# Polyprenyl synthetase and a nanobody: working through the swaps at the interface

The target is polyprenyl synthetase from Pseudomonadaceae, possibly one domain of the full protein.

Target sequence: MQVYARAIGLAFQVQDDILDVESDTATLGKRQGADIARDKPTYPALLGLEAAKHYALELRDQALQALSPFDAAAEPLRQLARYIVERRH

Starting nanobody, numbered sequentially along the chain: QVQLQQSGGGLVQAGGSLRLSCAASGRGASSRPIGWFRQAPGKEREFVGGILGLSGYATYADSVRGRFTISRDDAKATVYLQMNSLKPEDTAVYYCATSELGRFGTSPETYDIWGQGTQVTVSS

Computed backbone of the complex, before any changes:
Amino acid sequence: MQVYARAIGLAFQVQDDILDVESDTATLGKRQGADIARDKPTYPALLGLEAAKHYALELRDQALQALSPFDAAAEPLRQLARYIVERRH
Amino acid sequence: QVQLQQSGGGLVQAGGSLRLSCAASGRGASSRPIGWFRQAPGKEREFVGGILGLSGYATYADSVRGRFTISRDDAKATVYLQMNSLKPEDTAVYYCATSELGRFGTSPETYDIWGQGTQVTVSS
């Protein structure tokens, strides 16, 4: 369970960062540069957007693999792992 | 505890090729991401590339993209750095690294388990 919890936490953070970059790109012609002034590193800034997307999927798969010894009672946790990387919000 | 053992460095002429190996041992070693870094004399360690543990997706620094290839053999728990079209600027000690927590990134601070280093020297 410790592996699951760490993978989920990282996946949530990586996916949030991806969604923020994709939201900024979609509005590029309307808004420019305001959030660039923040110095907080994001996974797309550290890895590149494509690598960050692959990393989020990798973390989902690590979480699912950690649950492989468990039966149907763990299905809500499996659904959470899938949701984190599939969500658009 | 994961440990990383490196091999395969040496001296090569510009334009040549070398393959470095990074063999992992210990619990969960074959499923963790591996990052490759290099350190030239008088410089800080710089990211060369890395590979994810489950998918095998690899990413590269711009300075080596198209010339270096990272692959893994899960049966041997070994990651390879194939270096082609080598230049004198590629001369450095090369390190592989991983994270006990499975983290992946381009900063050396992301990683807490390091191989011992392998010298690569590219002559004129």
């Amino acid at each position: 369970m410790q592996v699951y919890a760490r993978a989920i936490g990282l996946a949530f953070q990586v996916q949030d960062d991806i969604l923020d970059v994709e939201s900024d790109t979609a509005t590029l012609g309307k808004r420019q540069g305001a959030d660039i002034a923040r110095d907080k590193p994001t996974y797309p800034a550290l890895l590149g957007l494509e690598a960050a997307k692959h990393y989020a999927l990798e973390l989902r798969d690590q979480a699912l693999q950690a649950l492989s010894p468990f039966d149907a009672a763990a299905e809500p946790l499996r659904q959470l792992a899938r949701y984190i990387v599939e969500r658009r919000h | 505890q994961v440990q990383l053992q490196q091999s395969g460095g040496g001296l090569v002429q510009a334009g040549g090729s070398l393959r470095l190996s990074c063999a992992a041992s210990g619990r969960g070693a074959s499923s963790r991401p591996i990052g490759w870094f290099r350190q030239a004399p008088g410089k800080e360690r710089e990211f060369v590339g890395g590979i994810l543990g489950l998918s095998g997706y690899a990413t590269y620094a711009d300075s080596v993209r198209g010339r270096f290839t990272i692959s893994r053999d899960d049966a041997k728990a070994t990651v390879y750095l194939q270096m082609n079209s080598l230049k004198p600027e590629d001369t450095a000690v090369y390190y592989c690294a991983t994270s006990e927590l499975g983290r992946f990134g381009t900063s050396p601070e992301t990683y807490d388990i390091w191989g011992q280093g392998t010298q690569v020297t590219v002559s004129s």

The structures here are computer models, and the effects on binding are estimates drawn from them; none of it has been tested in the lab.

## Trial 1: G102L

This swap put leucine in place of glycine at position 102, in CDR3 of the binder. It brought a large predicted gain over the starting design, and the leucine version became the reference.

Gly102 had offered only a backbone hydrogen bond to the target's Tyr55. Leu102 kept that bond and added a side chain that rested against target Gln62. Elsewhere, the backbone of binder Ser31 picked up a hydrogen bond to Gln62, while binder Thr106 lost its side-chain bond to the backbone of target Leu46. The likely reason for the gain is simple: glycine has no side chain to bury, and leucine does.

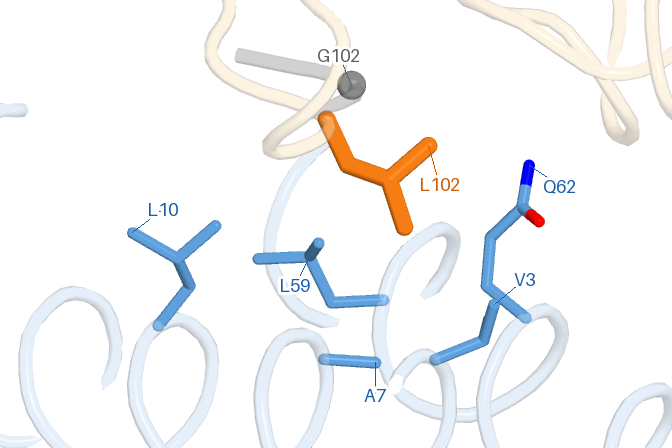
G102L in close-up, with target residues Val3, Ala7, Leu10, Leu59 and Gln62. In every panel, a dashed line is a polar contact in that particular model; the text goes by what most predictions agree on, which may be fewer bonds.

## Trial 2: Y57K/G105V

Here Tyr57 in CDR2 became lysine and Gly105 in CDR3 became valine. The pair was far inferior by the score, so the reference stayed as it was.

Tyr57 had lain against Glu50, Ala51 and His54 of the target, whereas Gly105 made only a faint contact with target Leu47. With both swaps in place, the model could not settle on a dependable position for either new residue. Losing the tyrosine's broad aromatic surface probably mattered, even though lysine might have been expected to like nearby Glu50. The two swaps were not separated, so the loss can't be pinned on one of them.

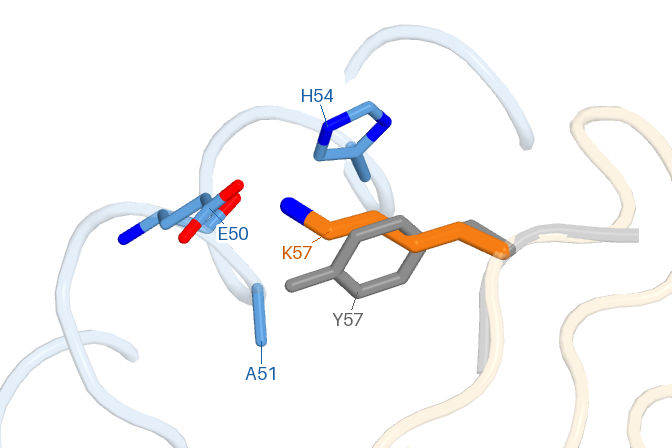
Y57K, with the variant laid onto the earlier design's pose, beside target residues Glu50, Ala51 and His54.

## Trial 3: L102V

Position 102 came up again, this time with valine replacing the leucine. The result was a plain predicted loss, and Leu102 stayed in the reference.

On paper little changed. Val102 still made its backbone hydrogen bond to target Tyr55 and still touched Gln62. The one new feature was unfavorable: binder Arg103 now sat close to target Arg6, two positive charges near each other. Valine is also smaller than leucine, so it may simply have filled less space here.

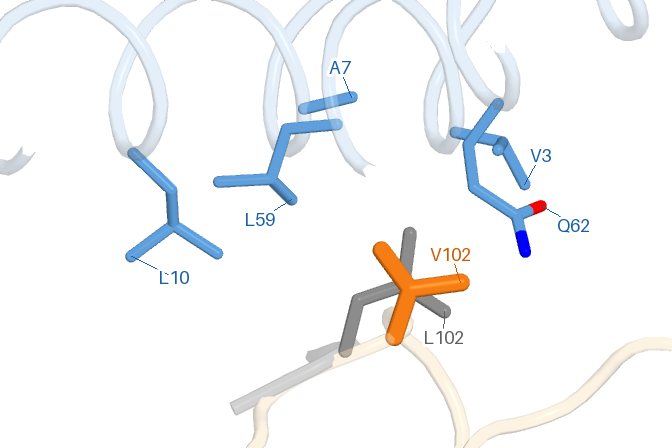
L102V in close-up, with target residues Val3, Ala7, Leu10, Leu59 and Gln62.

## Trial 4: R32K/T106P

Arg32 in CDR1 became lysine, and Thr106 in CDR3 became proline. Together they gave a plain predicted gain, and the double variant became the new reference.

Position 32 had no steady contact with the target before or after, so the model shows no role for it. At 106, threonine had only grazed target Leu46 and Leu47, while proline settled firmly against Leu46. A nonpolar ring is a reasonable partner for a leucine side chain, which makes T106P the more likely contributor, but the swaps were never tried apart.

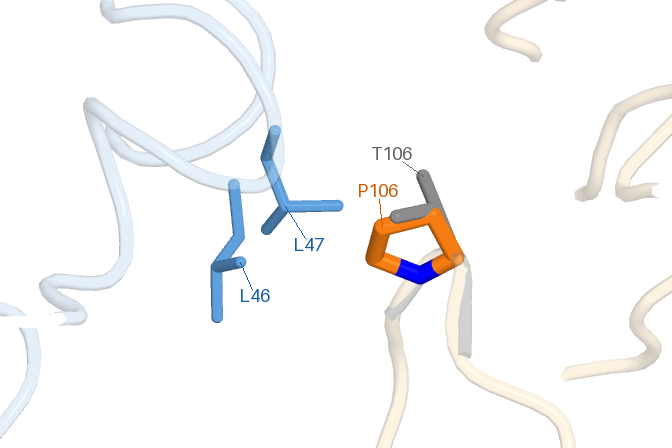
T106P in close-up, with target residues Leu46 and Leu47.

## Trial 5: L54T

In CDR2, Leu54 was exchanged for threonine. This single swap caused a large predicted loss, and the reference was unchanged.

Leu54 had done two jobs: its backbone hydrogen-bonded to target Glu58, and its side chain lay across Glu58, Asp61 and Gln62. Thr54 kept the backbone bond but reached only Asp61 with its side chain. Neighboring Ser55 also lost its side-chain hydrogen bond to Glu58. The smaller, more polar threonine probably gave up too much of the leucine's contact surface.

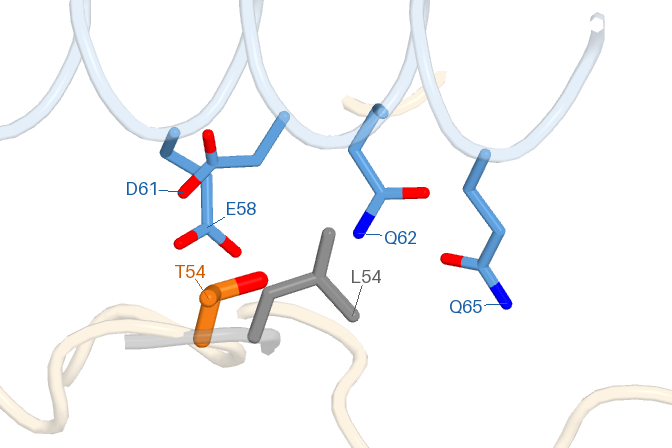
L54T in close-up, with target residues Glu58, Asp61, Gln62 and Gln65.

## Trial 6: L54Y/G105R

Next, Leu54 became tyrosine and Gly105 became arginine. The score put this pair far below the reference, which therefore stood.

The contact list alone would not have predicted that. Tyr54 held the backbone bond to target Glu58, covered Glu58, Asp61 and Gln62 as leucine had, and reached Gln65 as well. Arg105 only brushed Pro41, Tyr43, Leu46 and Leu47. The one visible cost was the side-chain bond from binder Ser55 to Glu58, lost again. Perhaps the bulk of tyrosine disturbed its neighbor, though Arg105 could share the blame.

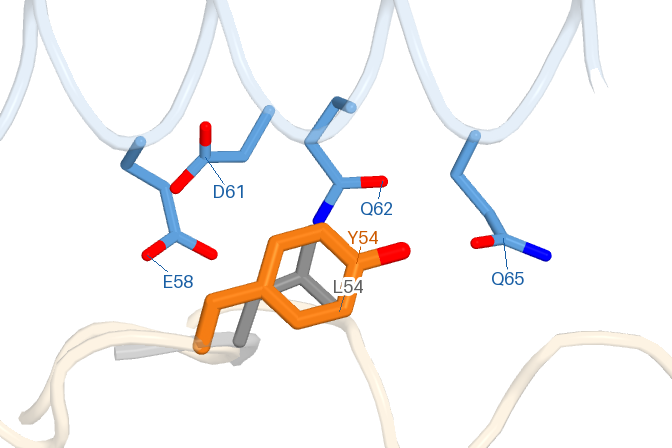
L54Y in close-up, with target residues Glu58, Asp61, Gln62 and Gln65.

## Trial 7: L54H/Y57S

Both swaps were in CDR2: histidine for Leu54 and serine for Tyr57. A large predicted loss followed, and neither was carried forward.

In the reference, Leu54 covered target Glu58, Asp61 and Gln62, and Tyr57 sat on Ala51 and His54. The model offered no trustworthy placement for His54 or Ser57 of the binder, so their new contacts can't be described. Two sizeable side chains had been replaced at once, one by a more polar ring and the other by a very small group, and a weaker hold on this helical surface would be a fair inference.

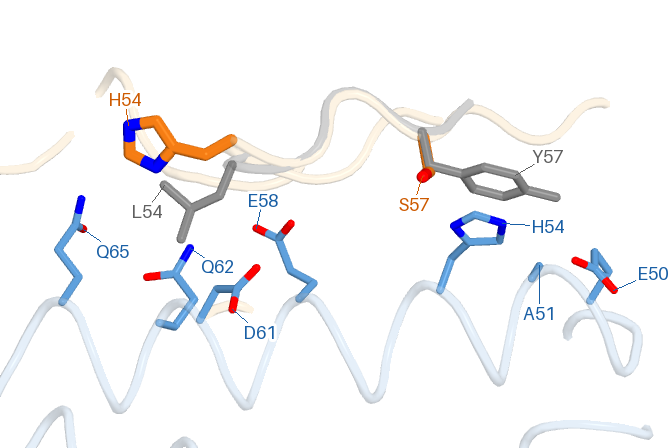
L54H and Y57S, with the variant laid onto the earlier design's pose, beside target residues Glu50, Ala51, His54, Glu58, Asp61, Gln62 and Gln65.

## Trial 8: Y57R/L102H

This trial paired arginine at 57 in CDR2 with histidine at 102 in CDR3. It was far inferior by the score, and the reference held.

Tyr57 had been in contact with target Ala51 and His54, and Leu102 with Tyr55 and Gln62. Neither replacement could be placed with confidence. Both swaps traded a side chain that fitted its surroundings for one that is more polar or charged, which probably suits these spots less well. How much each contributed is unknown.

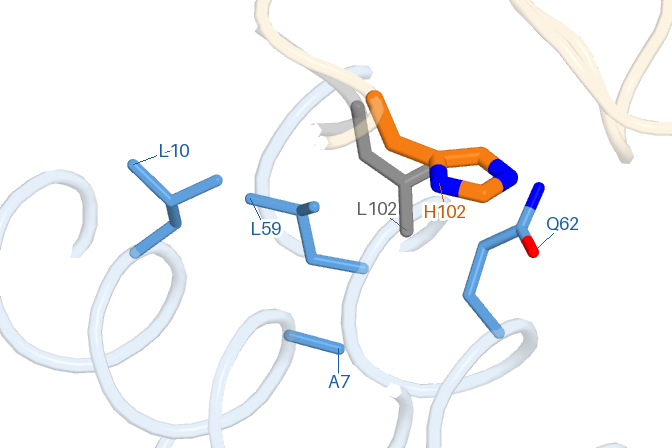
L102H, with the variant laid onto the earlier design's pose, beside target residues Ala7, Leu10, Leu59 and Gln62.

## Trial 9: L52T/L101F

Leu52 in CDR2 became threonine, while Leu101 in CDR3 became phenylalanine. The outcome was a plain predicted loss, with no change to the reference.

Leu52 had touched three target residues, His54, Tyr55 and Glu58; Thr52 kept only Glu58. Phe101 rested on Arg6 just as Leu101 had, and binder Leu102 gained a contact with target Ala7. The shrunken contact at 52 is the likelier source of the loss, since threonine is smaller and more polar, but the pairing leaves some doubt.

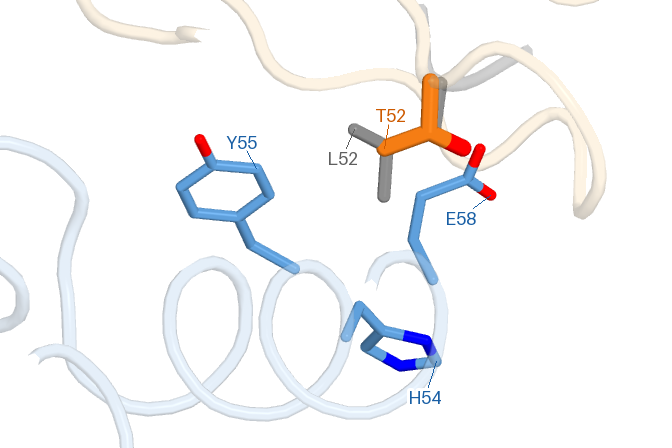
L52T in close-up, with target residues His54, Tyr55 and Glu58.

## Trial 10: L101V/F104Y

Two CDR3 residues changed: Leu101 to valine and Phe104 to tyrosine. The score hardly moved, so the reference was kept.

Val101 still leaned on target Arg6. Tyr104 reproduced everything Phe104 had done, lying against Leu47 and Tyr55 and bonding through its backbone to Tyr55. Binder residues Phe47 and Thr59 gained contacts with target Leu47, and Thr59 also with Ala51, with no benefit to the score. Tyrosine keeps phenylalanine's aromatic ring, which may be why it was tolerated.

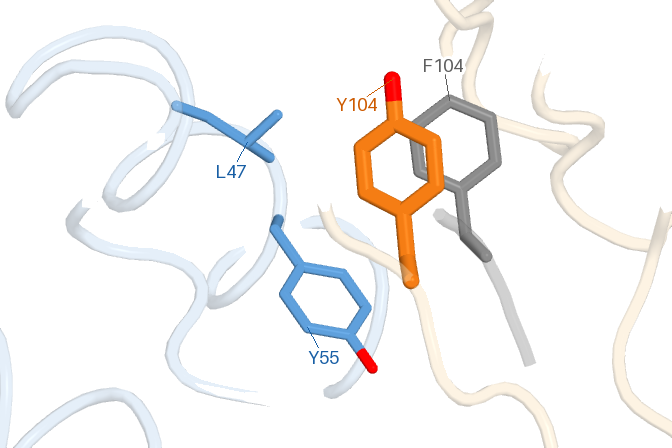
F104Y in close-up, with target residues Leu47 and Tyr55.

## Trial 11: L102F/R103G

Phenylalanine replaced Leu102, and glycine replaced its neighbor Arg103. That was a plain predicted loss, and the reference remained.

Phe102 kept the backbone bond to target Tyr55 and the contact with Gln62, and it reached Val3 too. Arg103 had made slight contact with Leu10 and Tyr55; Gly103 kept only a trace of the latter. More contact at 102 therefore did not bring a better score. Phenylalanine may be too large for this spot, or the missing arginine side chain may have counted; the trial can't say which.

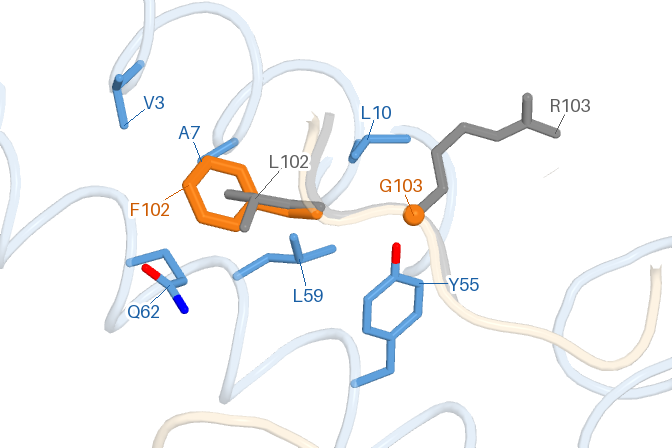
L102F and R103G in close-up, with target residues Val3, Ala7, Leu10, Tyr55, Leu59 and Gln62.

## Trial 12: L52Y

Leu52 was changed on its own, to tyrosine. By the score the two versions were about equal, and leucine was retained.

Tyr52 covered the same target residues as before, His54, Tyr55 and Glu58, and its side chain added a hydrogen bond to the backbone of Ala51. The extra bond did not translate into a predicted gain, and the contacts don't show what offset it. What the trial does suggest is that a large side chain able to cover these three residues is acceptable at 52.

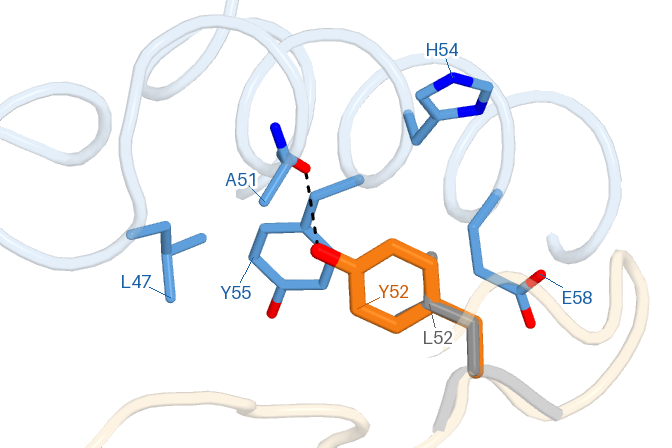
L52Y in close-up, with target residues Leu47, Ala51, His54, Tyr55 and Glu58.

## Trial 13: L54R

Arginine took the place of Leu54, with nothing else altered. The predicted loss was large, and the swap was dropped.

The reference leucine bonded through its backbone to target Glu58 and covered Glu58, Asp61 and Gln62. With two acidic residues in that group, a positive charge looks attractive, yet the model found no reliable position for Arg54. Any attraction evidently did not make up for losing leucine's compact, nonpolar fit.

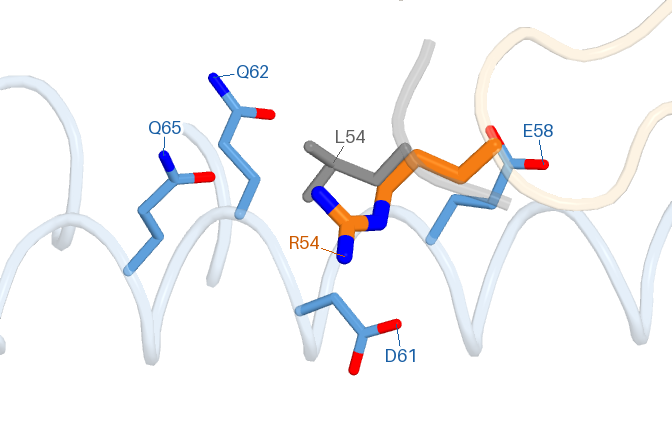
L54R in close-up, with target residues Glu58, Asp61, Gln62 and Gln65.

## Trial 14: T59I/L101D

Thr59 in CDR2 became isoleucine, and Leu101 in CDR3 became aspartate. This was a plain predicted gain, and the pair entered the reference.

Ile59 made the same light contacts with target Leu47 and Ala51 that Thr59 had. The clear difference was at 101: Asp101 still lay against target Arg6 and now formed a salt bridge with it. Opposite charges meeting is the natural explanation, although T59I was not tested separately and may have helped.

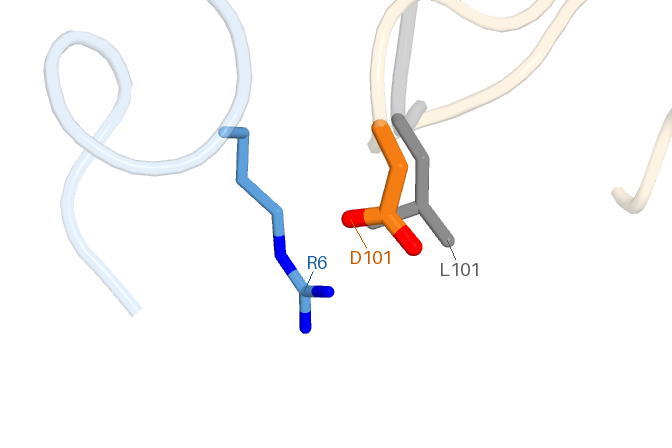
L101D in close-up, with target residue Arg6.

## Trial 15: S31T

In CDR1, Ser31 was swapped for threonine. There was no meaningful predicted change, and serine stayed.

The contact at this position is a hydrogen bond from the binder's backbone to target Gln62, and it was present with either residue. Because the side chain isn't what makes the bond, an extra methyl group would be expected to matter little.

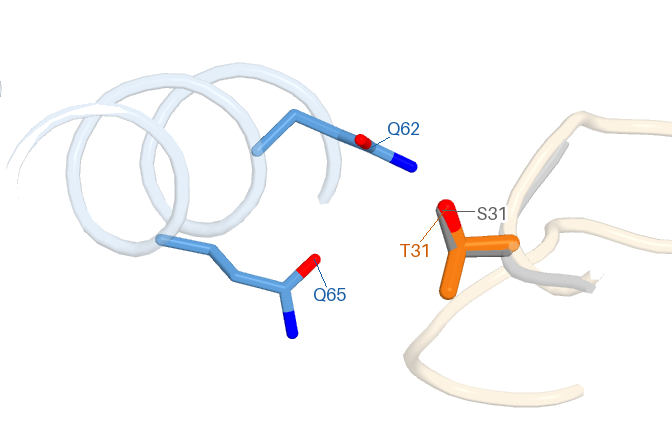
S31T in close-up, with target residues Gln62 and Gln65.

## Trial 16: L54R/S55I

Arginine returned at 54, now beside isoleucine in place of Ser55. The pair was inferior by the score, a plain loss, and the reference was untouched.

This time Arg54 was placed, and it matched leucine's contacts: the backbone bond to target Glu58, plus Glu58, Asp61 and Gln62. Ile55 kept its own backbone bond to Glu58 and touched His54, Leu57 and Glu58, but it could not replace serine's side-chain hydrogen bond to Glu58. That missing polar contact may explain part of the loss.

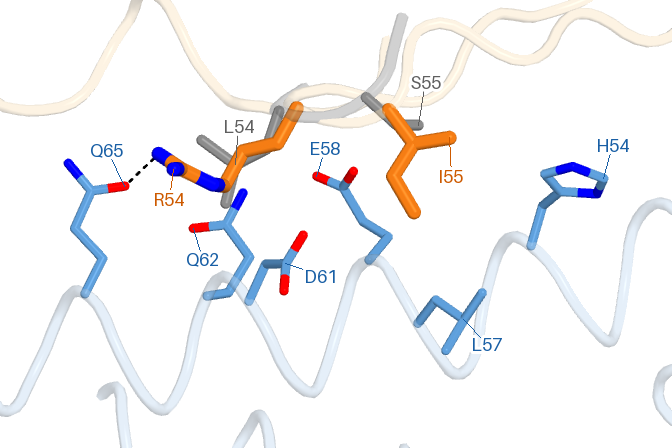
L54R and S55I in close-up, with target residues His54, Leu57, Glu58, Asp61, Gln62 and Gln65.

## Trial 17: S31L/L102A

Ser31 became leucine and Leu102 became alanine. A large predicted loss resulted, so both were discarded.

Leu31 preserved the backbone bond to target Gln62. Ala102 kept its backbone bond to Tyr55 but no longer reached Gln62. Binder Leu54 also let go of Gln62, and Ser55 lost its side-chain bond to Glu58; a new contact between Ile59 and target Leu47 didn't compensate. Alanine's short side chain is the probable weak point, with S31L not ruled out.

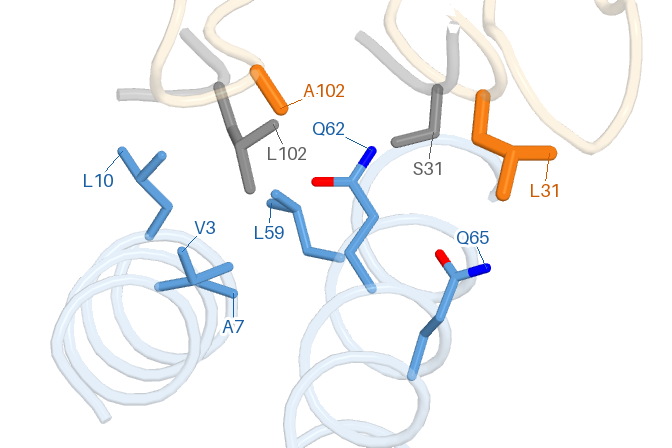
L102A and S31L in close-up, with target residues Val3, Ala7, Leu10, Leu59, Gln62 and Gln65.

## Trial 18: L54R/P106W

Arg54 was combined with tryptophan in place of Pro106. The result was far inferior by the score, leaving the reference in place.

Arg54 kept its backbone bond to target Glu58 but covered only that residue. Trp106 left Leu46 for Leu47, bonding to its backbone as well. The rest of CDR3 shifted its contacts: Asp101 moved from Arg6 toward Leu10, and Leu102 exchanged Gln62 for Leu47 and Tyr55. Ser31 lost its bond to Gln62. Tryptophan's bulk may have forced some of this rearrangement, but Arg54 was present too.

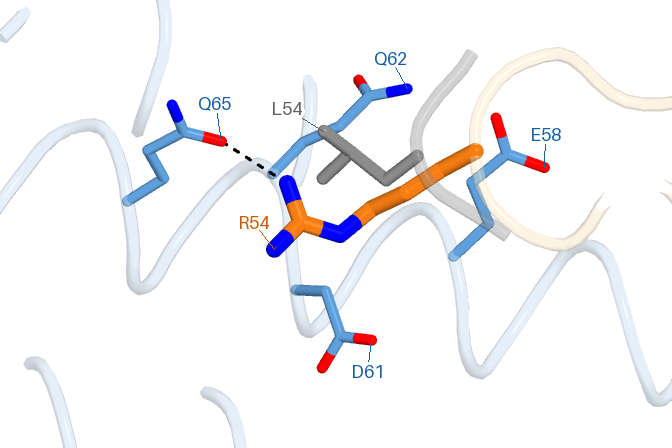
L54R in close-up, with target residues Glu58, Asp61, Gln62 and Gln65.

## The best design

The overall best is the reference set in trial 14. It carries R32K, T59I, L101D, G102L and T106P, and has a large predicted gain over the start.

Best design: QVQLQQSGGGLVQAGGSLRLSCAASGRGASSKPIGWFRQAPGKEREFVGGILGLSGYAIYADSVRGRFTISRDDAKATVYLQMNSLKPEDTAVYYCATSEDLRFGPSPETYDIWGQGTQVTVSS

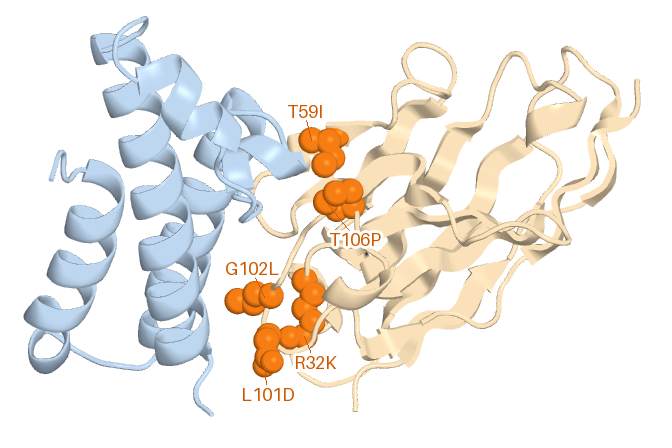
The whole final complex, with the target in pale blue, the binder in pale orange, and the side chains that differ from the start as orange spheres.

## What this target wants from a binder

The predictions favor a mostly nonpolar binder surface against the target's helices, with a few well-placed polar contacts. Position 54 is the most demanding. Leucine there covers Glu58, Asp61 and Gln62, and threonine and arginine each lost badly on their own. Tyrosine and histidine lost too, though in pairs. The acidic neighbors are not a good reason to put arginine there.

Position 102 also favors leucine. Glycine and valine were inferior in direct comparisons, and alanine, histidine and phenylalanine all sat in losing pairs. At 57, keep tyrosine: lysine, serine and arginine each appeared in a large loss, always with a second swap. Position 52 accepts leucine or tyrosine, while threonine probably covers too little.

For charge, the promising spot is 101, where aspartate can pair with target Arg6. Proline at 106 looks useful against Leu46, and an aromatic residue at 104 suits Leu47 and Tyr55. Each of these rests on paired swaps. Serine at 55 is worth keeping for its side-chain bond to Glu58, and 31 tolerates serine or threonine, since its backbone does the work.

What to avoid, then, is shrinking the leucines at 54 and 102, replacing Tyr57, or assuming that more contacts mean tighter predicted binding. Trials 6 and 11 both added reach and still scored lower.